Biochemist: The target is a bacterial DUF4398 domain-containing protein: MAMKKIILFLALFGFSLNTLADEVTHQLGNSGYAIREAMQAGAPRKSPASYFKALNLQNQAKKAFSNENLEMAIQVSKEAEAEAKLALKKSL

The starting binder is a nanobody, numbered sequentially along its chain: QVQLQESGGGLVQAGGSLRLSCAVSGITIDNYAMYWYRQAPGKQRELVAIIASGIPPWYADSAKGRFTISRDNTKNTVYLQMDNLKPEDTAVYYCNAGLRASKYWGQGTQVTVSS

Co-folded model of the target and the binder:
Amino acid sequence: MAMKKIILFLALFGFSLNTLADEVTHQLGNSGYAIREAMQAGAPRKSPASYFKALNLQNQAKKAFSNENLEMAIQVSKEAEAEAKLALKKSL
Amino acid sequence: QVQLQESGGGLVQAGGSLRLSCAVSGITIDNYAMYWYRQAPGKQRELVAIIASGIPPWYADSAKGRFTISRDNTKNTVYLQMDNLKPEDTAVYYCNAGLRASKYWGQGTQVTVSS
């Protein structure tokens, strides 16, 4: 019983992690791109509070990803993207 | 869970100096931008300074030339050196990492500058 449960857990865990890991990678790309756009518009000077908050959230999402906390990584990366877009809007 | 504890406030005469401390746990401050805010009675909280790795600190116009933000990564502590204090600097001072939903605010430290 314990060996079959361990094998099943690893299979389900592995499958779920692969699917969610692909989503995290895509979302981190989106938030990273939004941060770069804000930087190019001068956000570090023009809207520093929002810009540096986006950077903090991106770093927190990357750390969550490295710790295999995939749901937190996705959620925090979406927040980073939103904050970066706000920083961009304030800089235009 | 991130926790922040501000200290070092007090009563000081105009022209004086104070150094505020912010002890942080739950994150490694070297990896994050760290903020000082202040809030005077009846006013909105306003940004004072930001420290982040790899770039010069940012200061509000009201703080430039008088305040210096710094950090000690071995103590996981952020500092705000405040020189040439003015009555207008009277406020509760808060540190923050700008993380999710502002739920990581400390109680702050009161700075009172008498004329």
């Amino acid at each position: 019983m314990a060996m079959k449960k361990i094998i099943l857990f690893l299979a389900l865990f592995g499958f779920s992690l692969n699917t969610l890991a692909d989503e995290v990678t895509h979302q981190l790309g989106n938030s990273g791109y939004a941060i770069r756009e804000a930087m190019q518009a001068g956000a570090p000077r023009k809207s520093p509070a929002s810009y540096f908050k986006a950077l903090n959230l991106q770093n927190q999402a990357k750390k969550a990803f490295s710790n295999e906390n995939l749901e937190m990584a996705i959620q925090v990366s979406k927040e980073a993207e939103a904050e970066a877009k706000l920083a961009l809007k304030k800089s235009l | 869970q991130v926790q922040l504890q501000e200290s070092g406030g007090g009563l000081v005469q105009a022209g004086g100096s104070l150094r505020l401390s912010c002890a942080v746990s739950g994150i490694t401050i070297d990896n994050y931008a760290m903020y000082w805010y202040r809030q005077a009675p009846g006013k909105q909280r306003e940004l004072v300074a930001i420290i982040a790795s790899g770039i010069p600190p940012w200061y509000a116009d009201s703080a430039k030339g008088r305040f210096t933000i710094s950090r000690d990564n071995t103590k996981n502590t952020v500092y705000l050196q405040m020189d040439n204090l003015k009555p207008e600097d009277t406020a509760v001072y808060y540190c923050n990492a700008g993380l999710r939903a502002s739920k990581y605010w400390g109680q702050g430290t009161q700075v009172t500058v008498s004329s």

How does it sit?

Structural biologist: It lies against a helical surface. Its CDR1 meets target A49, F52, K53, N56 and N59, its CDR2 covers P48 and F52, and its CDR3 reaches N56, V76 and E79. All structures and outcomes here come from a prediction model, so real binding may differ.

Biochemist: Trial 1 is Y32T, in CDR1, where the tyrosine rests on target N56. Quick sanity check: gain, loss, or wash?

Structural biologist: A large predicted loss, with no reliable pose. Threonine is probably too short to replace the ring's broad surface.

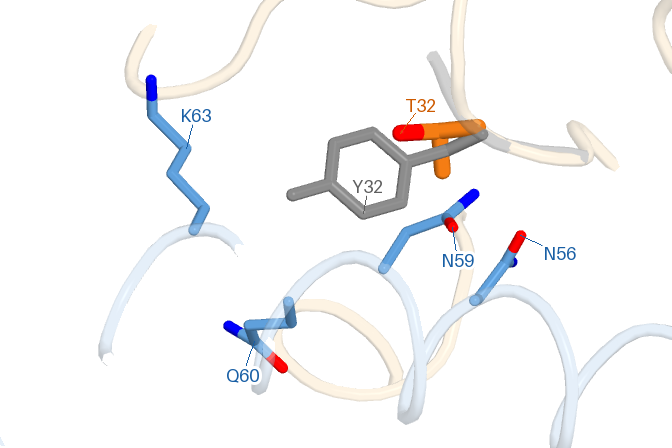
Y32T on the earlier pose by target N56, N59 and Q60, with the old side chain gray, the new orange and target residues blue. Throughout, dashed lines are the polar contacts of just the one model drawn; a bond that most other predictions lack is treated as absent in the text.

Biochemist: Trial 2 is L99G, in CDR3. That leucine also lies against target N56. Does the variant hold on as well as before?

Structural biologist: No, it is predicted to hold on far less well, and its placement is uncertain. Glycine removes the side chain and may loosen the loop.

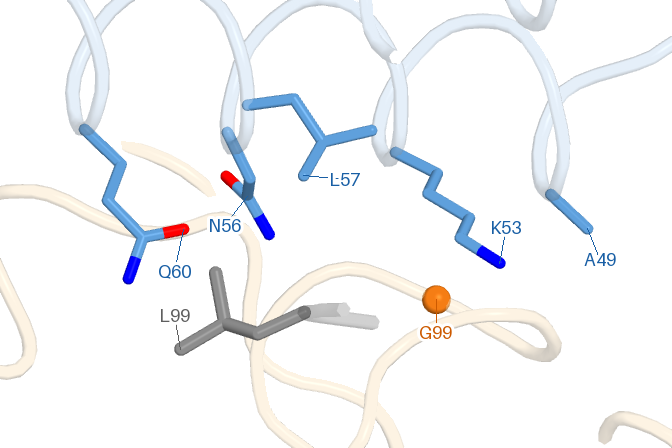
L99G on the earlier pose, near target N56 and Q60.

Biochemist: Trial 3 is A97P, where the CDR3 backbone hydrogen-bonds to target N56. What does that do to affinity?

Structural biologist: It sharply lowers predicted affinity, leaving no dependable pose. Proline is bulkier, constrains the backbone and lacks an amide hydrogen, any of which could disturb that bond.

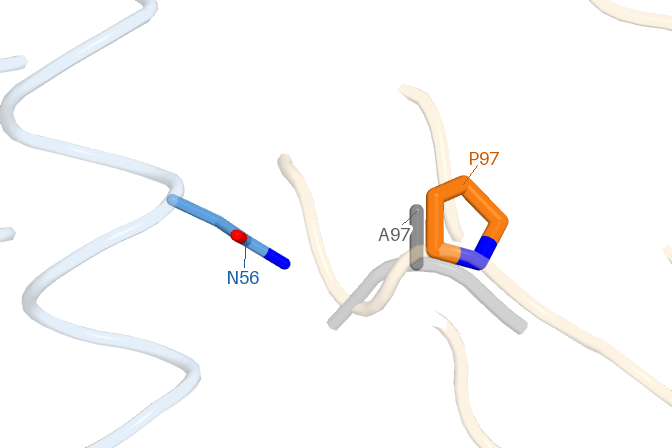
A97P beside target N56.

Biochemist: Trial 4 pairs W58F with A101P. In CDR2, W58 sits on target P48; in CDR3, A101 has no lasting contact. Does the pair enhance binding?

Structural biologist: Yes, predicted binding improves, and both edits enter the running best. F58 still covers P48, as aromatic rings often do with proline. P101 makes no stable contact, and framework L47 loses touch with target A49. These contacts don't explain the gain.

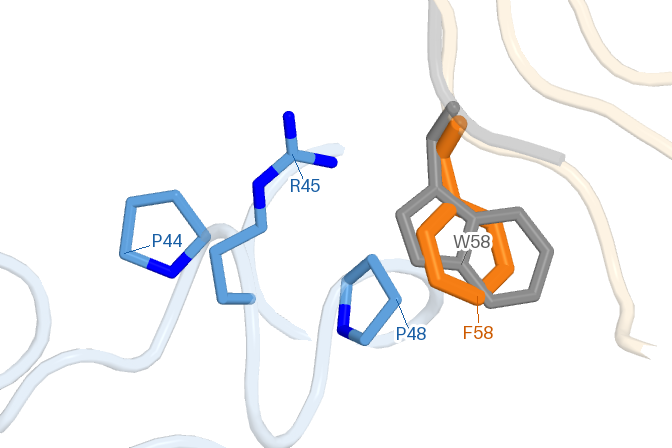
W58F near target P44, R45 and P48.

Biochemist: Trial 5 combines I50L and A97H. In CDR2, I50 touches target P48 and F52, while A97 has its backbone bond to N56. Are they tolerated without losing affinity?

Structural biologist: No, predicted affinity falls steeply, with no convincing pose. Histidine may crowd the backbone bond, or leucine's different branching may fit poorly; either edit could be responsible.

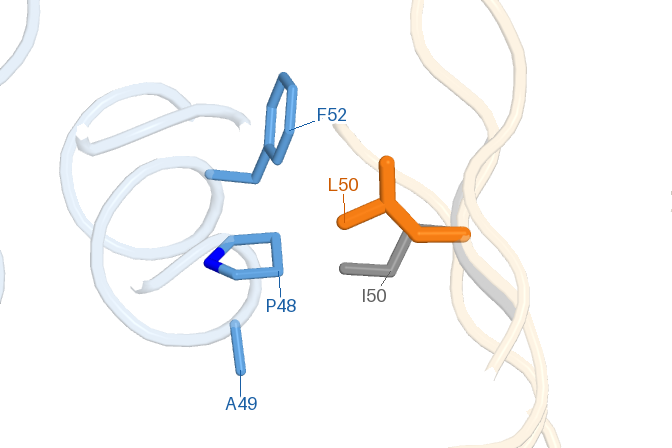
I50L on the earlier pose, near target P48, A49 and F52.

Biochemist: Trial 6 is A33S with the reversion P101A. In CDR1, A33 touches target F52 and bonds to N56 through its backbone; P101 has no regular partner. Gain, loss, or wash?

Structural biologist: A predicted wash, so the running best stands. Serine, also small, keeps both interactions, and A101 stays uninvolved. Binder R100 picks up target L57 but loses Q75 and a backbone bond to Q60.

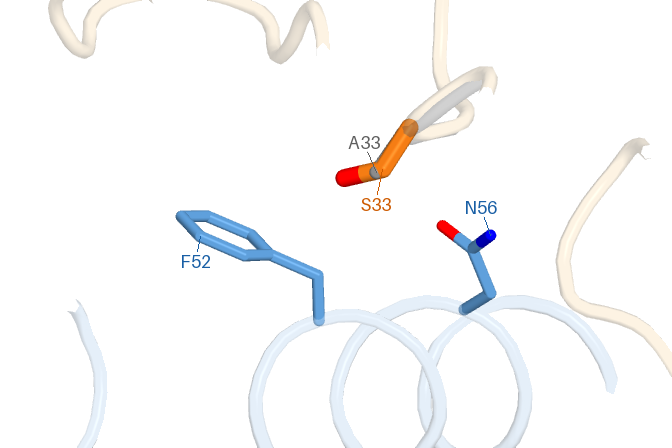
A33S beside target F52 and N56.

Biochemist: Trial 7 is F58W, restoring tryptophan where phenylalanine covers target P48. Does it hold on as well?

Structural biologist: Yes, about as well in the model, and F58 stays. Tryptophan covers P48, and binder L47 regains target A49. Either ring seems to serve, so trial 4's gain can't be pinned on F58 alone.

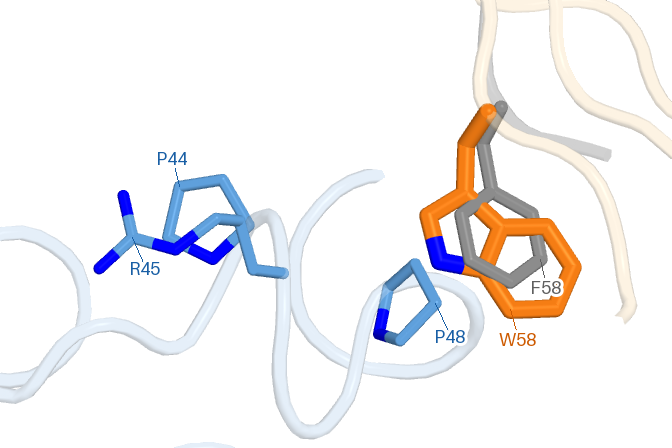
F58W near target P44, R45 and P48.

Biochemist: Trial 8 is G98E, in CDR3. The glycine only grazes target K53 and L57. What happens to affinity?

Structural biologist: Predicted affinity rises greatly, and E98 joins the running best. The glutamate lies against K53. Added surface and a negative charge near lysine plausibly help, although no salt bridge is modelled.

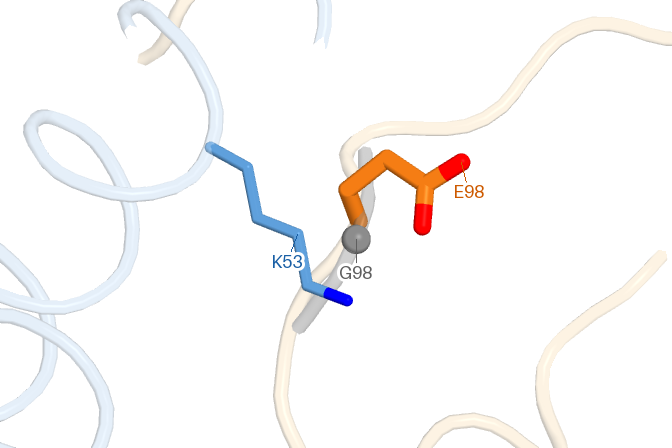
G98E beside target K53.

Biochemist: Trial 9 is F58M, again replacing the ring on target P48. Does it enhance binding?

Structural biologist: No, predicted binding is much weaker, without a trustworthy pose. Methionine is hydrophobic but flexible, suggesting that P48 needs the flat face phenylalanine and tryptophan share.

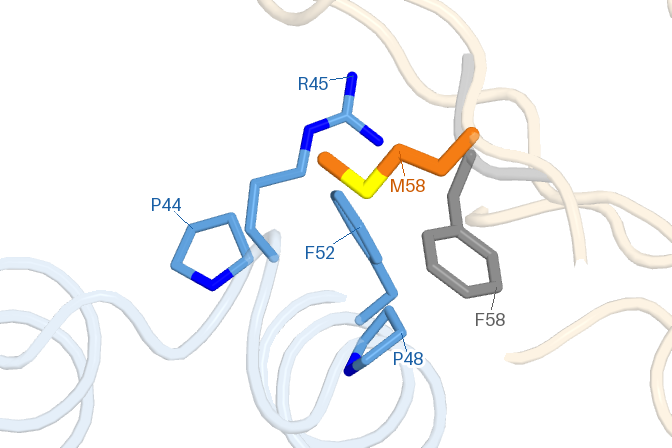
F58M on the earlier pose, near target P48 and F52.

Biochemist: Trial 10 is I55A, in CDR2, where isoleucine leans on target F52. Is it tolerated?

Structural biologist: No, much of the predicted affinity is lost. Alanine still touches F52, but binder Y35 loses target A49, and Y32 loses N59. New contacts from binder E98 to N56 and R100 to L57 don't compensate. Isoleucine's bulk probably helps seat the whole binder.

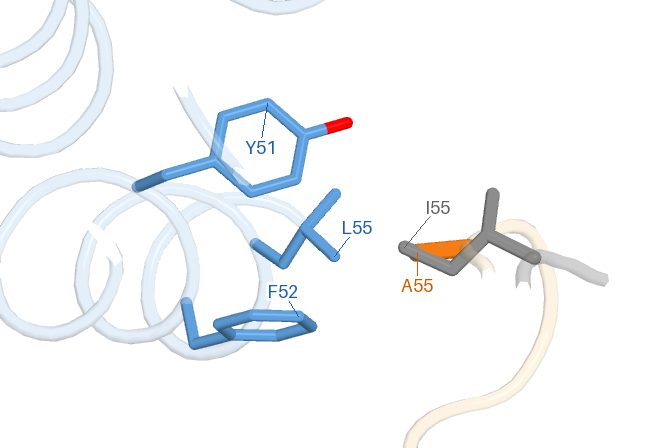
I55A near target Y51, F52 and L55, with the old binder laid onto the new pose.

Biochemist: Trial 11 combines Y35W and L99K. In CDR1, Y35 hydrogen-bonds to the backbone of target A49 and K53 and touches A49 and F52. L99 now contacts N56 and Q60. Gain, loss, or wash?

Structural biologist: A heavy predicted loss, with placement unresolved. Tryptophan lacks tyrosine's hydroxyl, and lysine brings positive charge near target K53. Either could hurt, and this trial can't separate them.

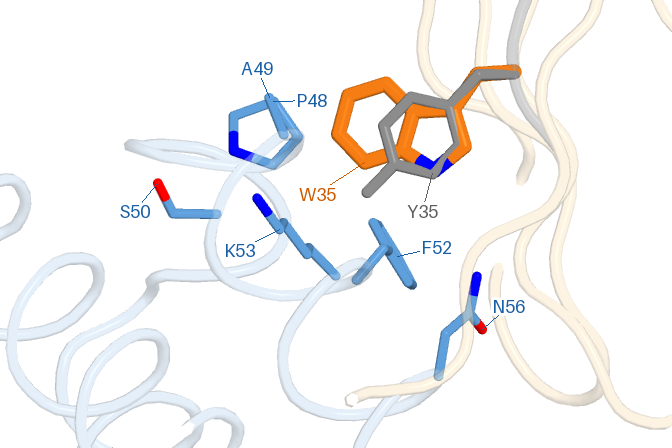
Y35W on the earlier pose, near target A49, F52 and K53.

Biochemist: Trial 12 is Y32H. The tyrosine now spans target N56, N59 and Q60. Does the variant hold on as well?

Structural biologist: No, its predicted hold is far weaker, and the binder shifts. Histidine only brushes N56. Binder A33 loses F52 and its bond to N56, while N31's backbone bond moves from N59 to N56. The smaller ring apparently can't span this patch.

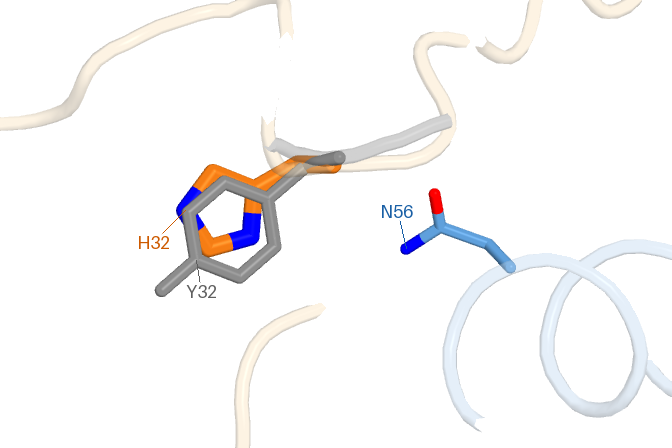
Y32H beside target N56, with the old binder laid onto the new pose.

Biochemist: Trial 13 is R100L, in CDR3. The arginine touches target V76, forms a salt bridge with E79, bonds to Q60 through the backbone and sits near K53. What does the edit do to affinity?

Structural biologist: It raises predicted affinity, so L100 enters the running best. Leucine keeps V76, E79 and the Q60 bond, and adds L57. Hydrophobic packing and relief from repulsion by K53 likely outweigh the lost salt bridge.

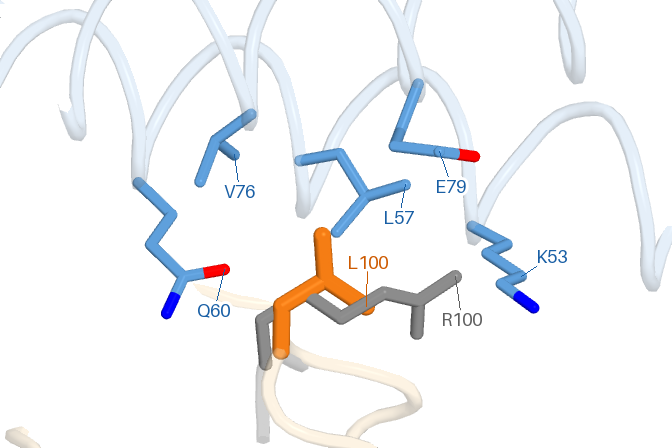
R100L among target K53, L57, Q60, V76 and E79.

Biochemist: Trial 14 is L99Y, replacing the leucine against target N56 and Q60. Does it enhance binding?

Structural biologist: No, expected binding drops sharply, and no clear pose emerges. With glycine also faring badly, this spot seems to need a medium-sized side chain.

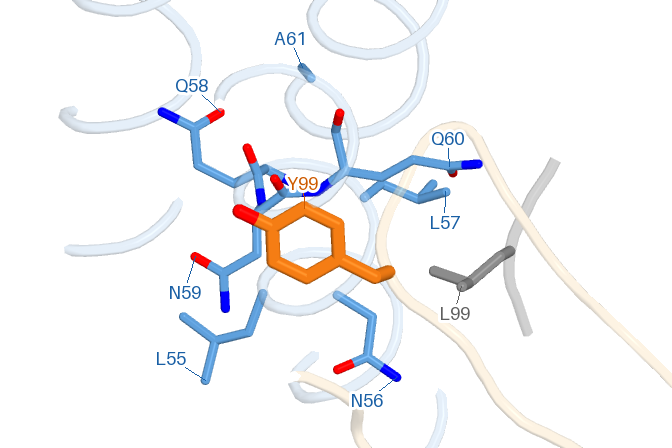
L99Y on the earlier pose, near target N56, L57 and Q60.

Biochemist: Trial 15 is Y32L, at the tyrosine across target N56, N59 and Q60. Is it tolerated?

Structural biologist: No, predicted affinity falls a long way, and the pose is uncertain. Like threonine and histidine, leucine probably lacks the reach and broad face to cover those amide side chains.

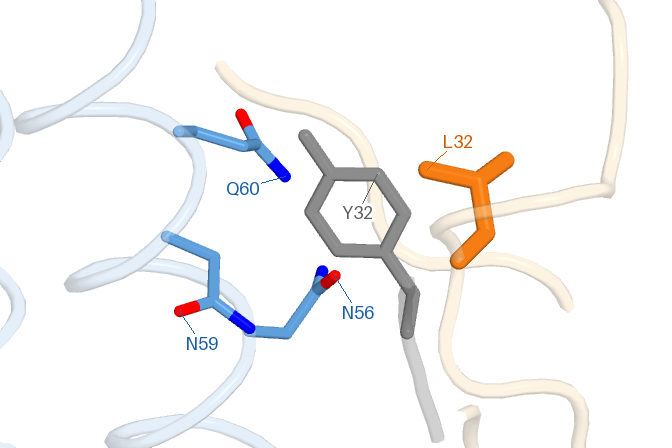
Y32L near target N56, N59 and Q60.

Biochemist: Trial 16 is Y35M, at the tyrosine touching target A49 and F52 and bonding to the backbone of A49 and K53. Gain, loss, or wash?

Structural biologist: A large predicted loss, without a settled pose. Methionine, like tryptophan, has no hydroxyl, so those hydrogen bonds may be important, along with the ring's fit.

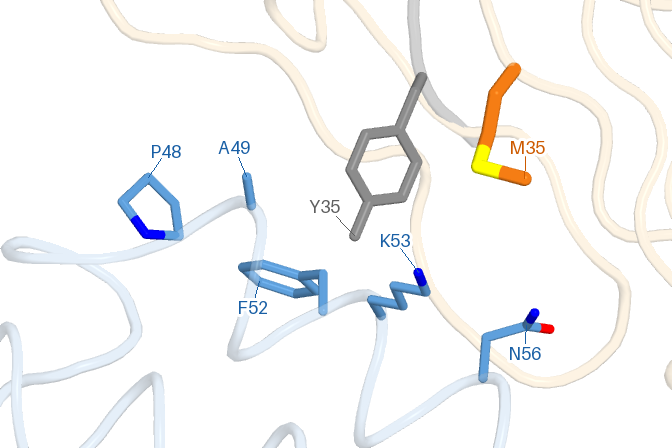
Y35M near target A49, F52 and K53.

Biochemist: Which design comes out best overall?

Structural biologist: The one carrying W58F, G98E, R100L and A101P, with a confidently modelled interface and far better predicted binding than the start: QVQLQESGGGLVQAGGSLRLSCAVSGITIDNYAMYWYRQAPGKQRELVAIIASGIPPFYADSAKGRFTISRDNTKNTVYLQMDNLKPEDTAVYYCNAELLPSKYWGQGTQVTVSS

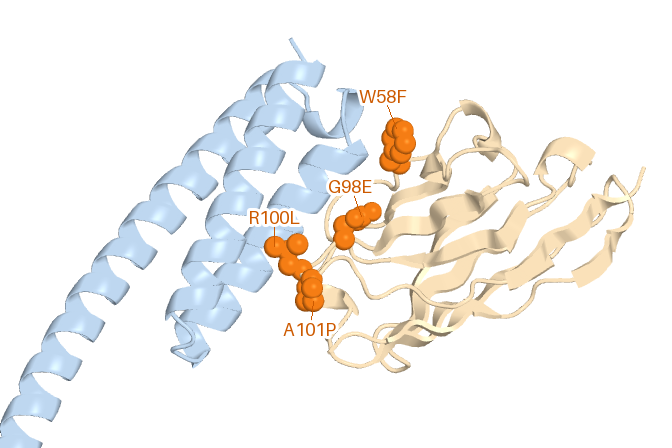
The final complex, target pale blue and binder pale orange, with side chains that differ from the start as orange spheres.

Biochemist: So what does this target want from a binder?

Structural biologist: The predictions favor close packing around target P48 and F52: an aromatic ring at binder position 58, isoleucine's bulk at 55, and the existing I50 and A52. They favor tyrosine at 35 for the helix backbone and at 32 across target N56, N59 and Q60. Small residues at binder 33 and 97 accompany backbone bonds to N56.

In CDR3, they favor glutamate at 98 against target K53, leucine at 99 against N56 and Q60, and leucine at 100 against L57 and V76, even at the cost of a salt bridge. P101's contribution remains unclear. They argue against replacing either tyrosine, shrinking 55, losing the ring at 58, and putting proline at 97 or glycine or tyrosine at 99.